# Shaping a nanobody to the helical face of YtxJ

A protein surface that mixes greasy side chains with charged ones poses a chemical problem: a binder has to cover the hydrocarbon without stranding polar groups away from water. Here that surface belonged to the bacillithiol system redox-active protein YtxJ, from an unclassified Paenibacillus, and the binder was a nanobody. All structures and outcomes were computed, and none has been tested by experiment.

Target sequence: MIHVIQTLAELDAQIIQSQSIPTFIFKHSTRCGTSRNAHARVQQFIETITQEGHSFHLVMVRVIEEREISNEISRRFSIIHQSPQILLIRNGQLVWHASHQQIDPAQMRLALLGKL

Starting nanobody: QVQLQESGGGLVQPGGSLRLSCAASGRTDDIYASSWFRQAPGKEREFVAVASGSRGSAFYADSVQGRFTVSRDDAKNTVYLQMNSLKPEDTAVYYCAIFEFVRFLHAKIYWGQGTQVTVSS

Modelled complex:
Amino acid sequence: MIHVIQTLAELDAQIIQSQSIPTFIFKHSTRCGTSRNAHARVQQFIETITQEGHSFHLVMVRVIEEREISNEISRRFSIIHQSPQILLIRNGQLVWHASHQQIDPAQMRLALLGKL
Amino acid sequence: QVQLQESGGGLVQPGGSLRLSCAASGRTDDIYASSWFRQAPGKEREFVAVASGSRGSAFYADSVQGRFTVSRDDAKNTVYLQMNSLKPEDTAVYYCAIFEFVRFLHAKIYWGQGTQVTVSS
């Protein structure tokens, strides 16, 4: 359901397009229960915010299978790697992030709307 | 500071081809991605293609996948967009953009002035 980015060019495209459309990057592990719970909350956010009609992109990086991309995200945005972790990118810049239990649909909504 | 100049636009018939060029001048040693965008009259600027880093991988918008090819010539500090099988809906001003990551979360994007592509009978 959520698009998995698989190349650095795809990461570049998402960051560049964030000039027009705010973009969440969701880093998660398929091998971790905490990541599965976070995945369910992110899916709930997608369903809720889409019904409200707000524009956004949301893409996923599997931190083991796409390790190069996961590492590059940490390098480009100078952020300590966490899994699960969600980043909001706007205008090519990291404007908000959360990890683990802090990945919360209400907080993601406020971040998307610029209210954090 | 990087400055970009696009060239290669023009009028072409449907099914035809054009090759756009984007020459970069100034400091270019921190460039992580070179990309193309386009803007049709009355529409928002949209992503077309990106050539990532020094490794040569590329990513394309669905609307141009299989018809357009982005490439780089690092010796000339130039990025190209080869456009084949052109359609009237490809009519737009085409902009190149260079994406530079600087340390500590600062990203800088440089835009060209644009080159017109018109696909018409």
């Amino acid at each position: 359901m959520i698009h998995v980015i698989q190349t650095l060019a795809e990461l570049d495209a998402q960051i560049i397009q964030s000039q027009s459309i705010p973009t969440f990057i969701f880093k998660h592990s398929t091998r971790c229960g905490t990541s599965r719970n976070a995945h369910a909350r992110v899916q709930q956010f997608i369903e809720t915010i889409t019904q409200e009609g707000h524009s956004f992109h949301l893409v996923m990086v599997r931190v083991i299978e796409e390790r190069e991309i996961s590492n590059e995200i940490s390098r480009r945005f100078s952020i300590i790697h966490q899994s699960p972790q969600i980043l909001l990118i706007r205008n090519g810049q990291l404007v908000w992030h959360a990890s683990h239990q802090q990945i919360d649909p209400a907080q993601m909504r406020l971040a998307l709307l610029g209210k954090l | 500071q990087v400055q970009l100049q696009e060239s290669g636009g023009g009028l072409v018939q449907p099914g035809g081809s054009l090759r756009l060029s984007c020459a970069a001048s100034g400091r270019t040693d921190d460039i992580y991605a070179s990309s193309w965008f386009r803007q049709a009259p009355g529409k928002e600027r949209e992503f077309v293609a990106v050539a990532s880093g020094s490794r040569g991988s590329a990513f394309y918008a669905d609307s141009v996948q299989g018809r357009f090819t982005v490439s780089r010539d690092d010796a000339k500090n130039t990025v190209y967009l080869q456009m084949n099988s052109l359609k009237p809906e490809d009519t737009a001003v085409y902009y190149c953009a260079i994406f530079e990551f600087v340390r500590f979360l600062h990203a800088k994007i440089y835009w060209g002035q644009g080159t017109q592509v018109t696909v018409s009978s």

Numbering runs sequentially along each chain, without an antibody scheme. The nanobody began against the target helix that carries Ala9, Ala13 and Ile16, with CDR3 also reaching the target's Arg76 and Phe77. In each step, a script made one or two swaps in the running best.

## The CDR2 and CDR3 contacts

Step 1 was F59S, in CDR2, where Phe59 lay across the target's Ala9, Glu10 and Ala13. The swap was expected to hurt. No reliable binding pose emerged, probably because serine was too small and polar to cover the two alanines.

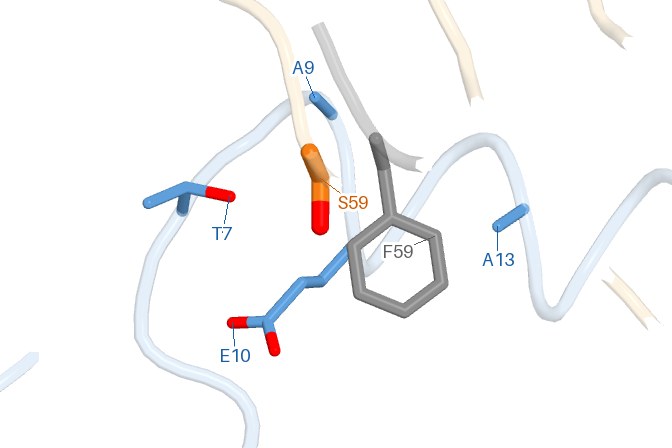
F59S near target Thr7, Ala9, Glu10 and Ala13, with the old side chain gray, the new one orange and target residues blue. Only one of the repeated predictions is pictured each time, with dashes for its possible hydrogen bonds; the text goes by what most predictions agree on, which may be fewer bonds.

Step 2 paired F59N, at the same site, with F101Y in CDR3, where Phe101 rested on the target's Arg76. The result was a predicted loss, again with an uncertain pose. Removing the ring at 59 was a plausible cause, though the two swaps were not separated.

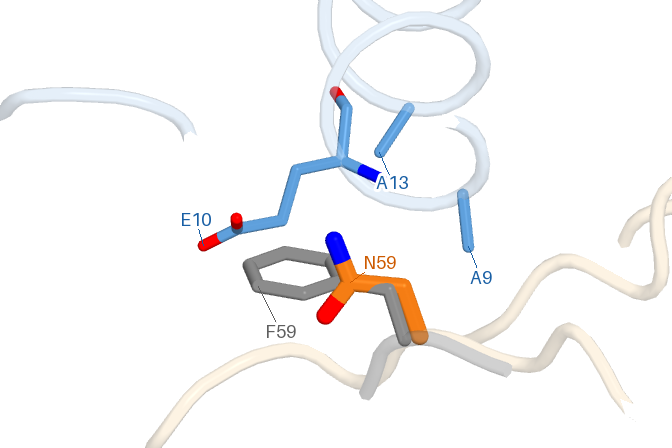
F59N beside target Ala9, Glu10 and Ala13.

Step 3 combined S52A and L105W. Ser52 in CDR2 had touched the target's Ala9, and Leu105 in CDR3 its Phe77. Together they were expected to reduce affinity sharply. The complex could not be placed with confidence, so either the missing hydroxyl or the bulky indole might have been responsible.

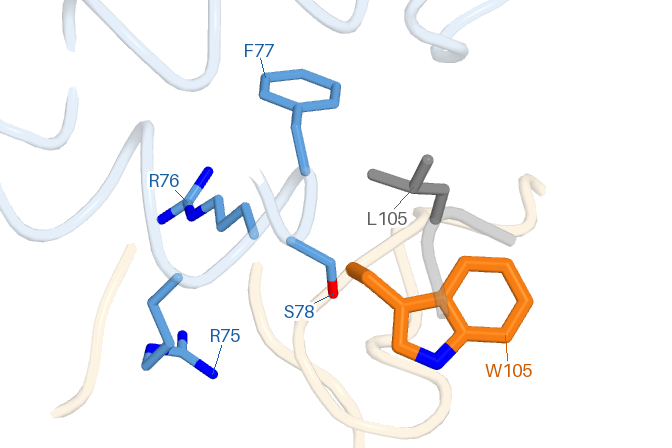
L105W, laid onto the earlier design's pose, near target Arg75, Arg76, Phe77 and Ser78.

In step 4, R55D replaced a CDR2 arginine that formed a salt bridge with the target's Glu68, and H106R replaced a CDR3 histidine with no steady partner. The pair was expected to help and became the running best. Asp55 leaned on the target's Leu8, although its charge sat near that of Glu68, while Arg106 packed against and hydrogen-bonded to the target's Gln93. The binder's Ser57 gained a hydrogen bond to the Ala9 backbone, and its Leu105 left Phe77. The new contacts apparently outweighed the salt bridge, but neither swap could be credited alone.

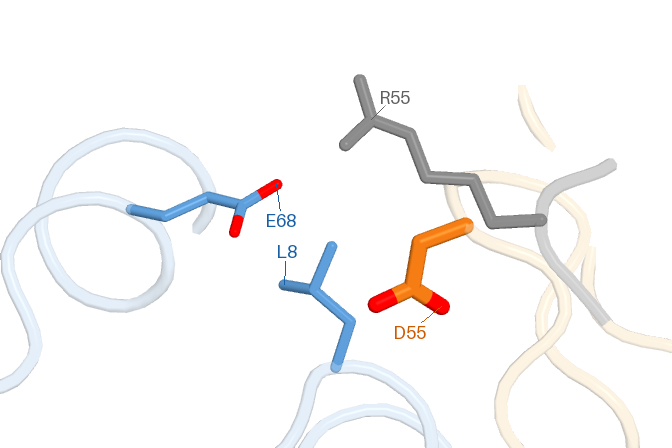
R55D with target Leu8 and Glu68.

Step 5 made D55K, at the aspartate beside Leu8 and Glu68, along with F59T, at the ring over Ala9, Glu10 and Ala13. A large predicted loss followed, and the pose became unreliable. Lysine should have complemented Glu68, so suspicion fell on a third small polar replacement for Phe59, without clearing the lysine.

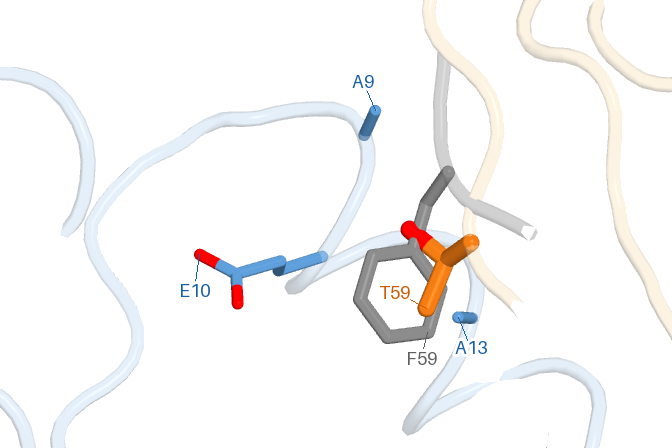
F59T beside target Ala9, Glu10 and Ala13.

## The surface facing Ala13 and Ile16

Step 6, S35L, enlarged a CDR1 serine that only grazed the target's Ile16. It was expected to hurt. No dependable pose was found; perhaps there was too little room for leucine, however well its chemistry matched isoleucine.

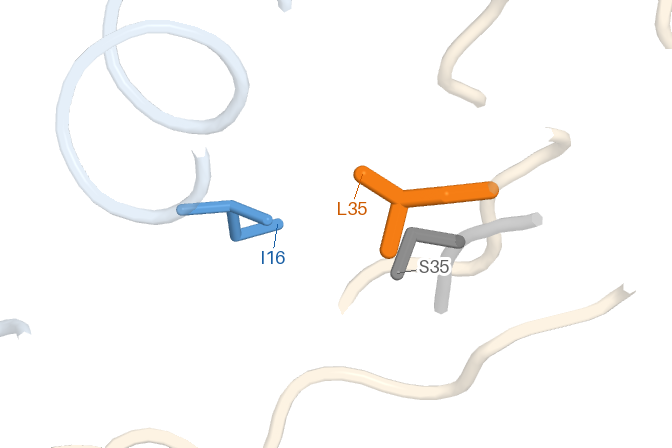
S35L next to target Ile16.

Step 7 was V50E, at a CDR2 valine that sat against the target's Ala9 and Ala13. The predicted loss was severe, and the binding mode was left in doubt. Glutamate would likely have buried a charge against methyl groups, close to the target's acidic Asp12.

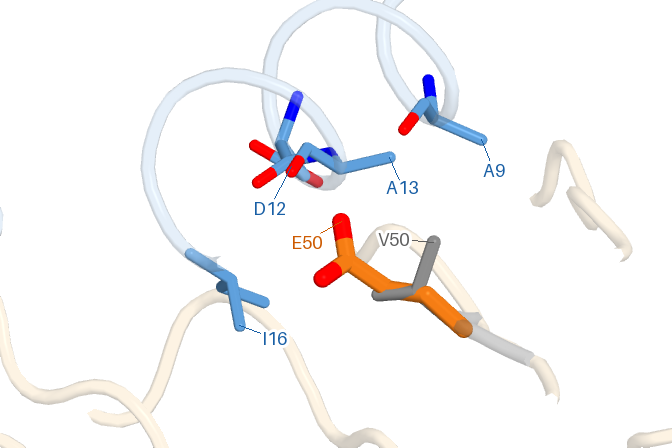
V50E, laid onto the earlier design's pose, near target Ala9, Asp12, Ala13 and Ile16.

## Along CDR3

In step 8, F101L removed the ring resting on the target's Arg76. This was expected to reduce affinity. Leu101 only brushed Arg75 and Arg76, although the binder's Leu105 picked up the target's Ser78. A flat aromatic face probably suited the arginine better than a branched chain did.

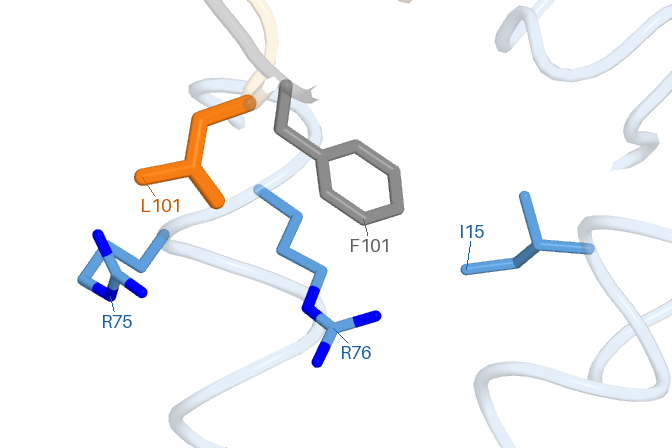
F101L with target Ile15, Arg75 and Arg76.

Step 9 tried F104P, where the phenylalanine made only glancing contact with the target's Ser78. The prediction hardly moved, and the swap was not kept. Pro104 had no steady partner, while the binder's Leu105 regained Phe77. The ring had apparently contributed little.

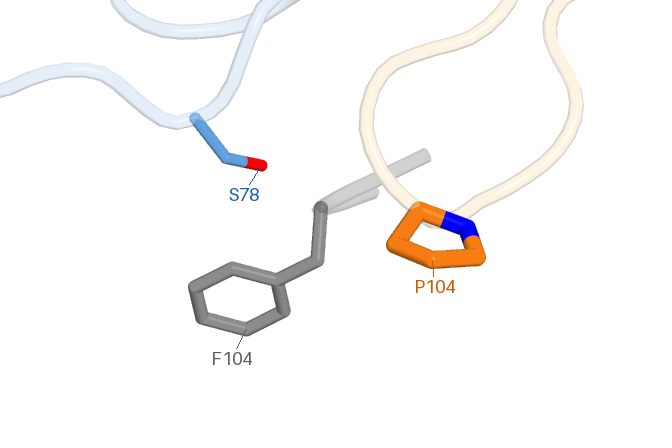
F104P near target Ser78.

Step 10 joined F101Y to F104P, changing the rings that lay on Arg76 and grazed Ser78, respectively. Predicted affinity stayed about level, so the running best stood. Tyr101 kept the packing on Arg76 and added a hydrogen bond to it, Pro104 made no lasting contact, and the binder's Ala107 slipped off the target's Gly92. Tyrosine's acceptance here suggested that F59N had been the trouble in step 2.

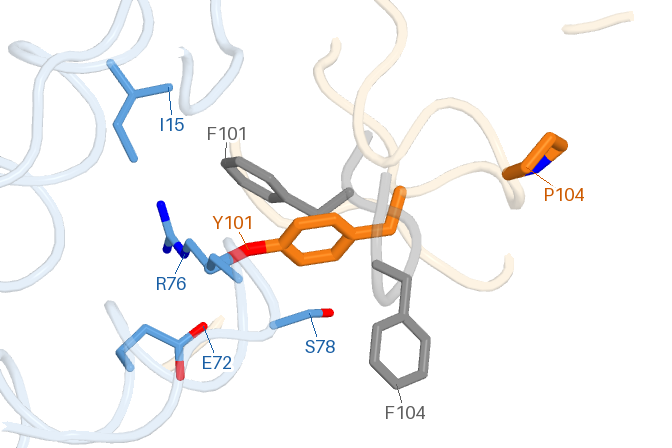
F101Y and F104P with target Ile15, Glu72, Arg76 and Ser78.

Step 11, R106K, replaced the arginine that packed on and hydrogen-bonded to the target's Gln93. It was predicted to make little difference and was set aside. Lysine kept the packing without the hydrogen bond, implying that the bond was dispensable.

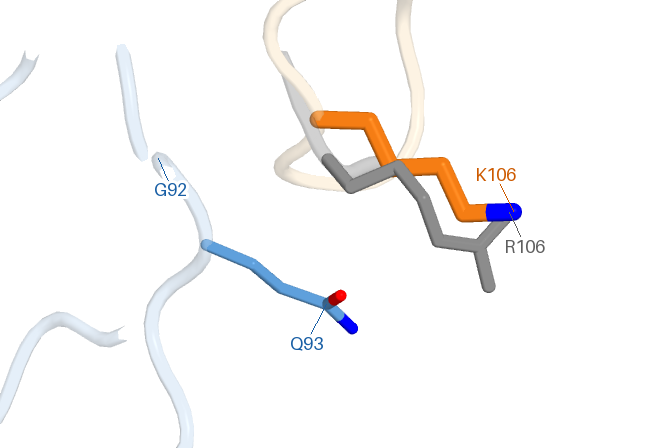
R106K beside target Gly92 and Gln93.

Step 12 was F99L, at a ring pressed against the target's Ile15 and Ile16. It brought a predicted gain and was carried forward. Leu99 held both isoleucines. Elsewhere in the binder, Phe37 reached Gln17, Ile109 reached Ile16 and Ser54 hydrogen-bonded to Arg76, while Phe59 lost Ala13. The smaller hydrophobe may have let its neighbors settle closer to the helix.

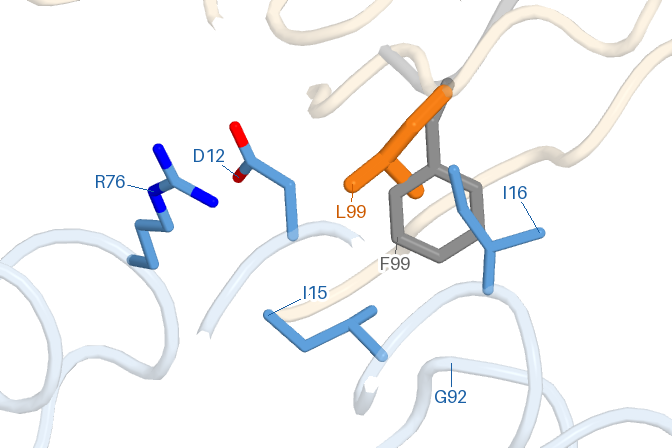
F99L among target Asp12, Ile15, Ile16, Arg76 and Gly92.

## Around Leu8, Ala9 and Asp12

Step 13 made A58N, at a CDR2 alanine in faint contact with the target's Ala9. The predicted effect was negligible, and alanine stayed. Asn58 touched Ala9 just as lightly, consistent with a position on the rim.

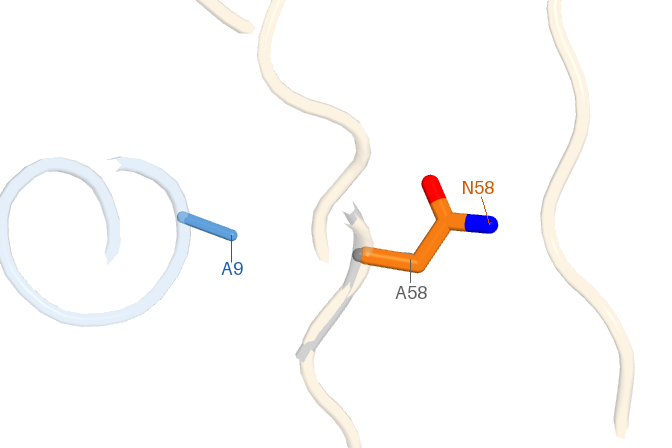
A58N near target Ala9.

In step 14, S54I replaced the CDR2 serine that hydrogen-bonded to the target's Arg76. The swap was expected to enhance affinity and entered the running best. Ile54 packed on the target's Leu8, as the binder's Ser52 now did too, though Ser52 lost a hydrogen bond to Asp12. Covering the leucine seemed to be worth more than the two polar contacts.

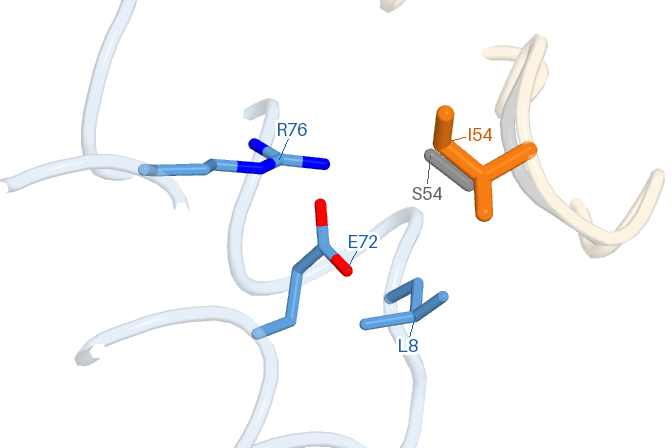
S54I with target Leu8, Glu72 and Arg76.

Step 15, S52N, enlarged the serine nestled against Leu8 and Ala9. It was expected to hurt badly. Asn52 kept both contacts and even hydrogen-bonded to the target's Asp12, but the binder's Phe101 lost its contact with Phe77. These changes did not readily explain so large a drop; the larger side chain may have disturbed a snug fit.

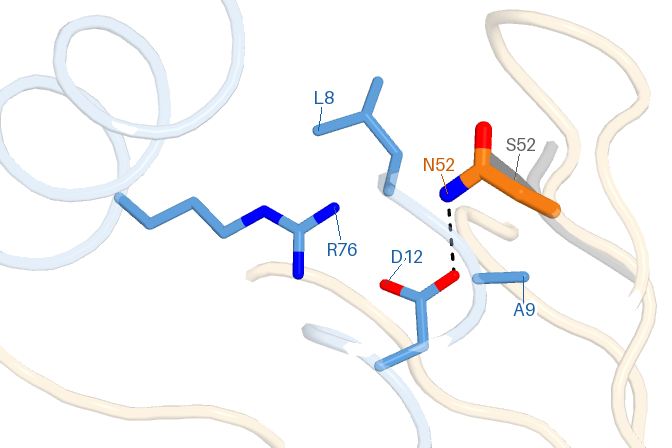
S52N among target Leu8, Ala9, Asp12 and Arg76.

Step 16 was A33R, at a CDR1 alanine lying on the target's Asp12. The outcome was a steep predicted loss. Instead of pairing with the aspartate, Arg33 ended up near the target's Arg76. The binder's Tyr32 lost Arg76 and its Phe37 lost Gln17, while Ala107 traded its hydrogen bond to Gln93 for one to the Gly92 backbone and Asp55 gained one to the Leu8 backbone. Charge repulsion and added bulk were the likely causes.

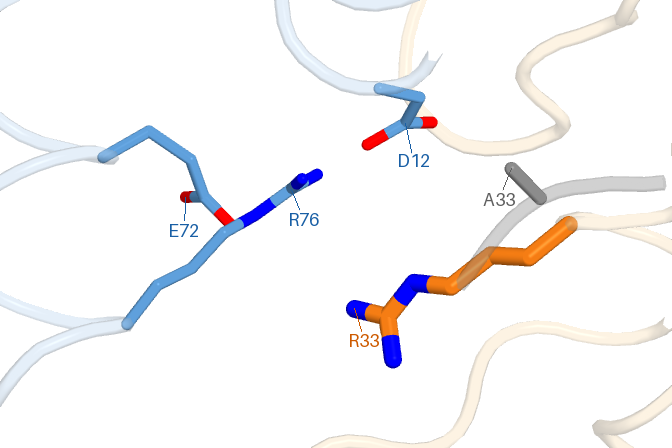
A33R near target Asp12, Glu72 and Arg76.

Step 17 combined A58T, where alanine skimmed the target's Thr7 and Ala9, with E100Q, at a CDR3 glutamate lacking any steady target contact. The pair was expected to help and was kept. Thr58 skimmed the same residues and Gln100 found no partner, so the contacts explained neither the gain nor which swap supplied it.

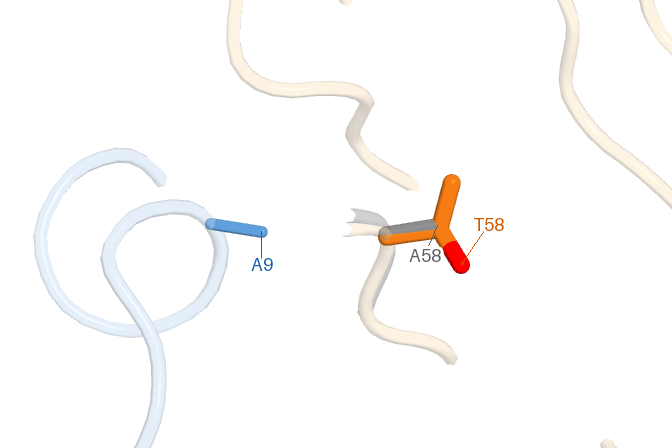
A58T beside target Ala9.

## What the target wants

The best design overall came from step 17 and carried S54I, R55D, A58T, F99L, E100Q and H106R. Its interface was modelled with confidence and represented a large predicted gain over the start.

Final nanobody: QVQLQESGGGLVQPGGSLRLSCAASGRTDDIYASSWFRQAPGKEREFVAVASGIDGSTFYADSVQGRFTVSRDDAKNTVYLQMNSLKPEDTAVYYCAILQFVRFLRAKIYWGQGTQVTVSS

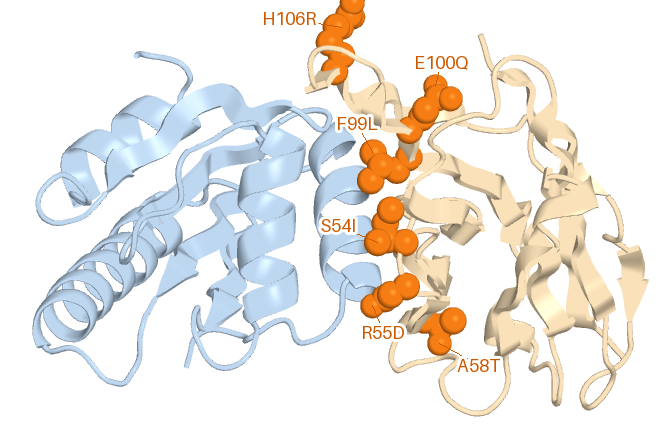
The whole final complex, with the target pale blue, the binder pale orange and side chains that differ from the start as orange spheres.

The predictions favored well-fitted nonpolar cover along the target helix from Leu8 to Gln19. On the binder, that meant isoleucine at 54 against Leu8, Val50 and Phe59 over Ala9, and leucine rather than phenylalanine at 99 against Ile15 and Ile16. Phe37, Phe47, Ile109 and Trp111 covered the rest of that helix, though they were never varied.

Against the target's Arg76, the predictions favored an aromatic residue at binder position 101, with phenylalanine and tyrosine both acceptable. They preferred the small residues at 33, 35 and 52 to the larger ones tried, while 58, 104 and 106 allowed some variation.

They disfavored small polar replacements for Phe59, an acid at 50 and an arginine at 33, close to the target's own Arg76. An extra hydrogen bond or an apparent charge match was no guarantee of a predicted gain, and polar contacts could be given up when packing on the helix improved.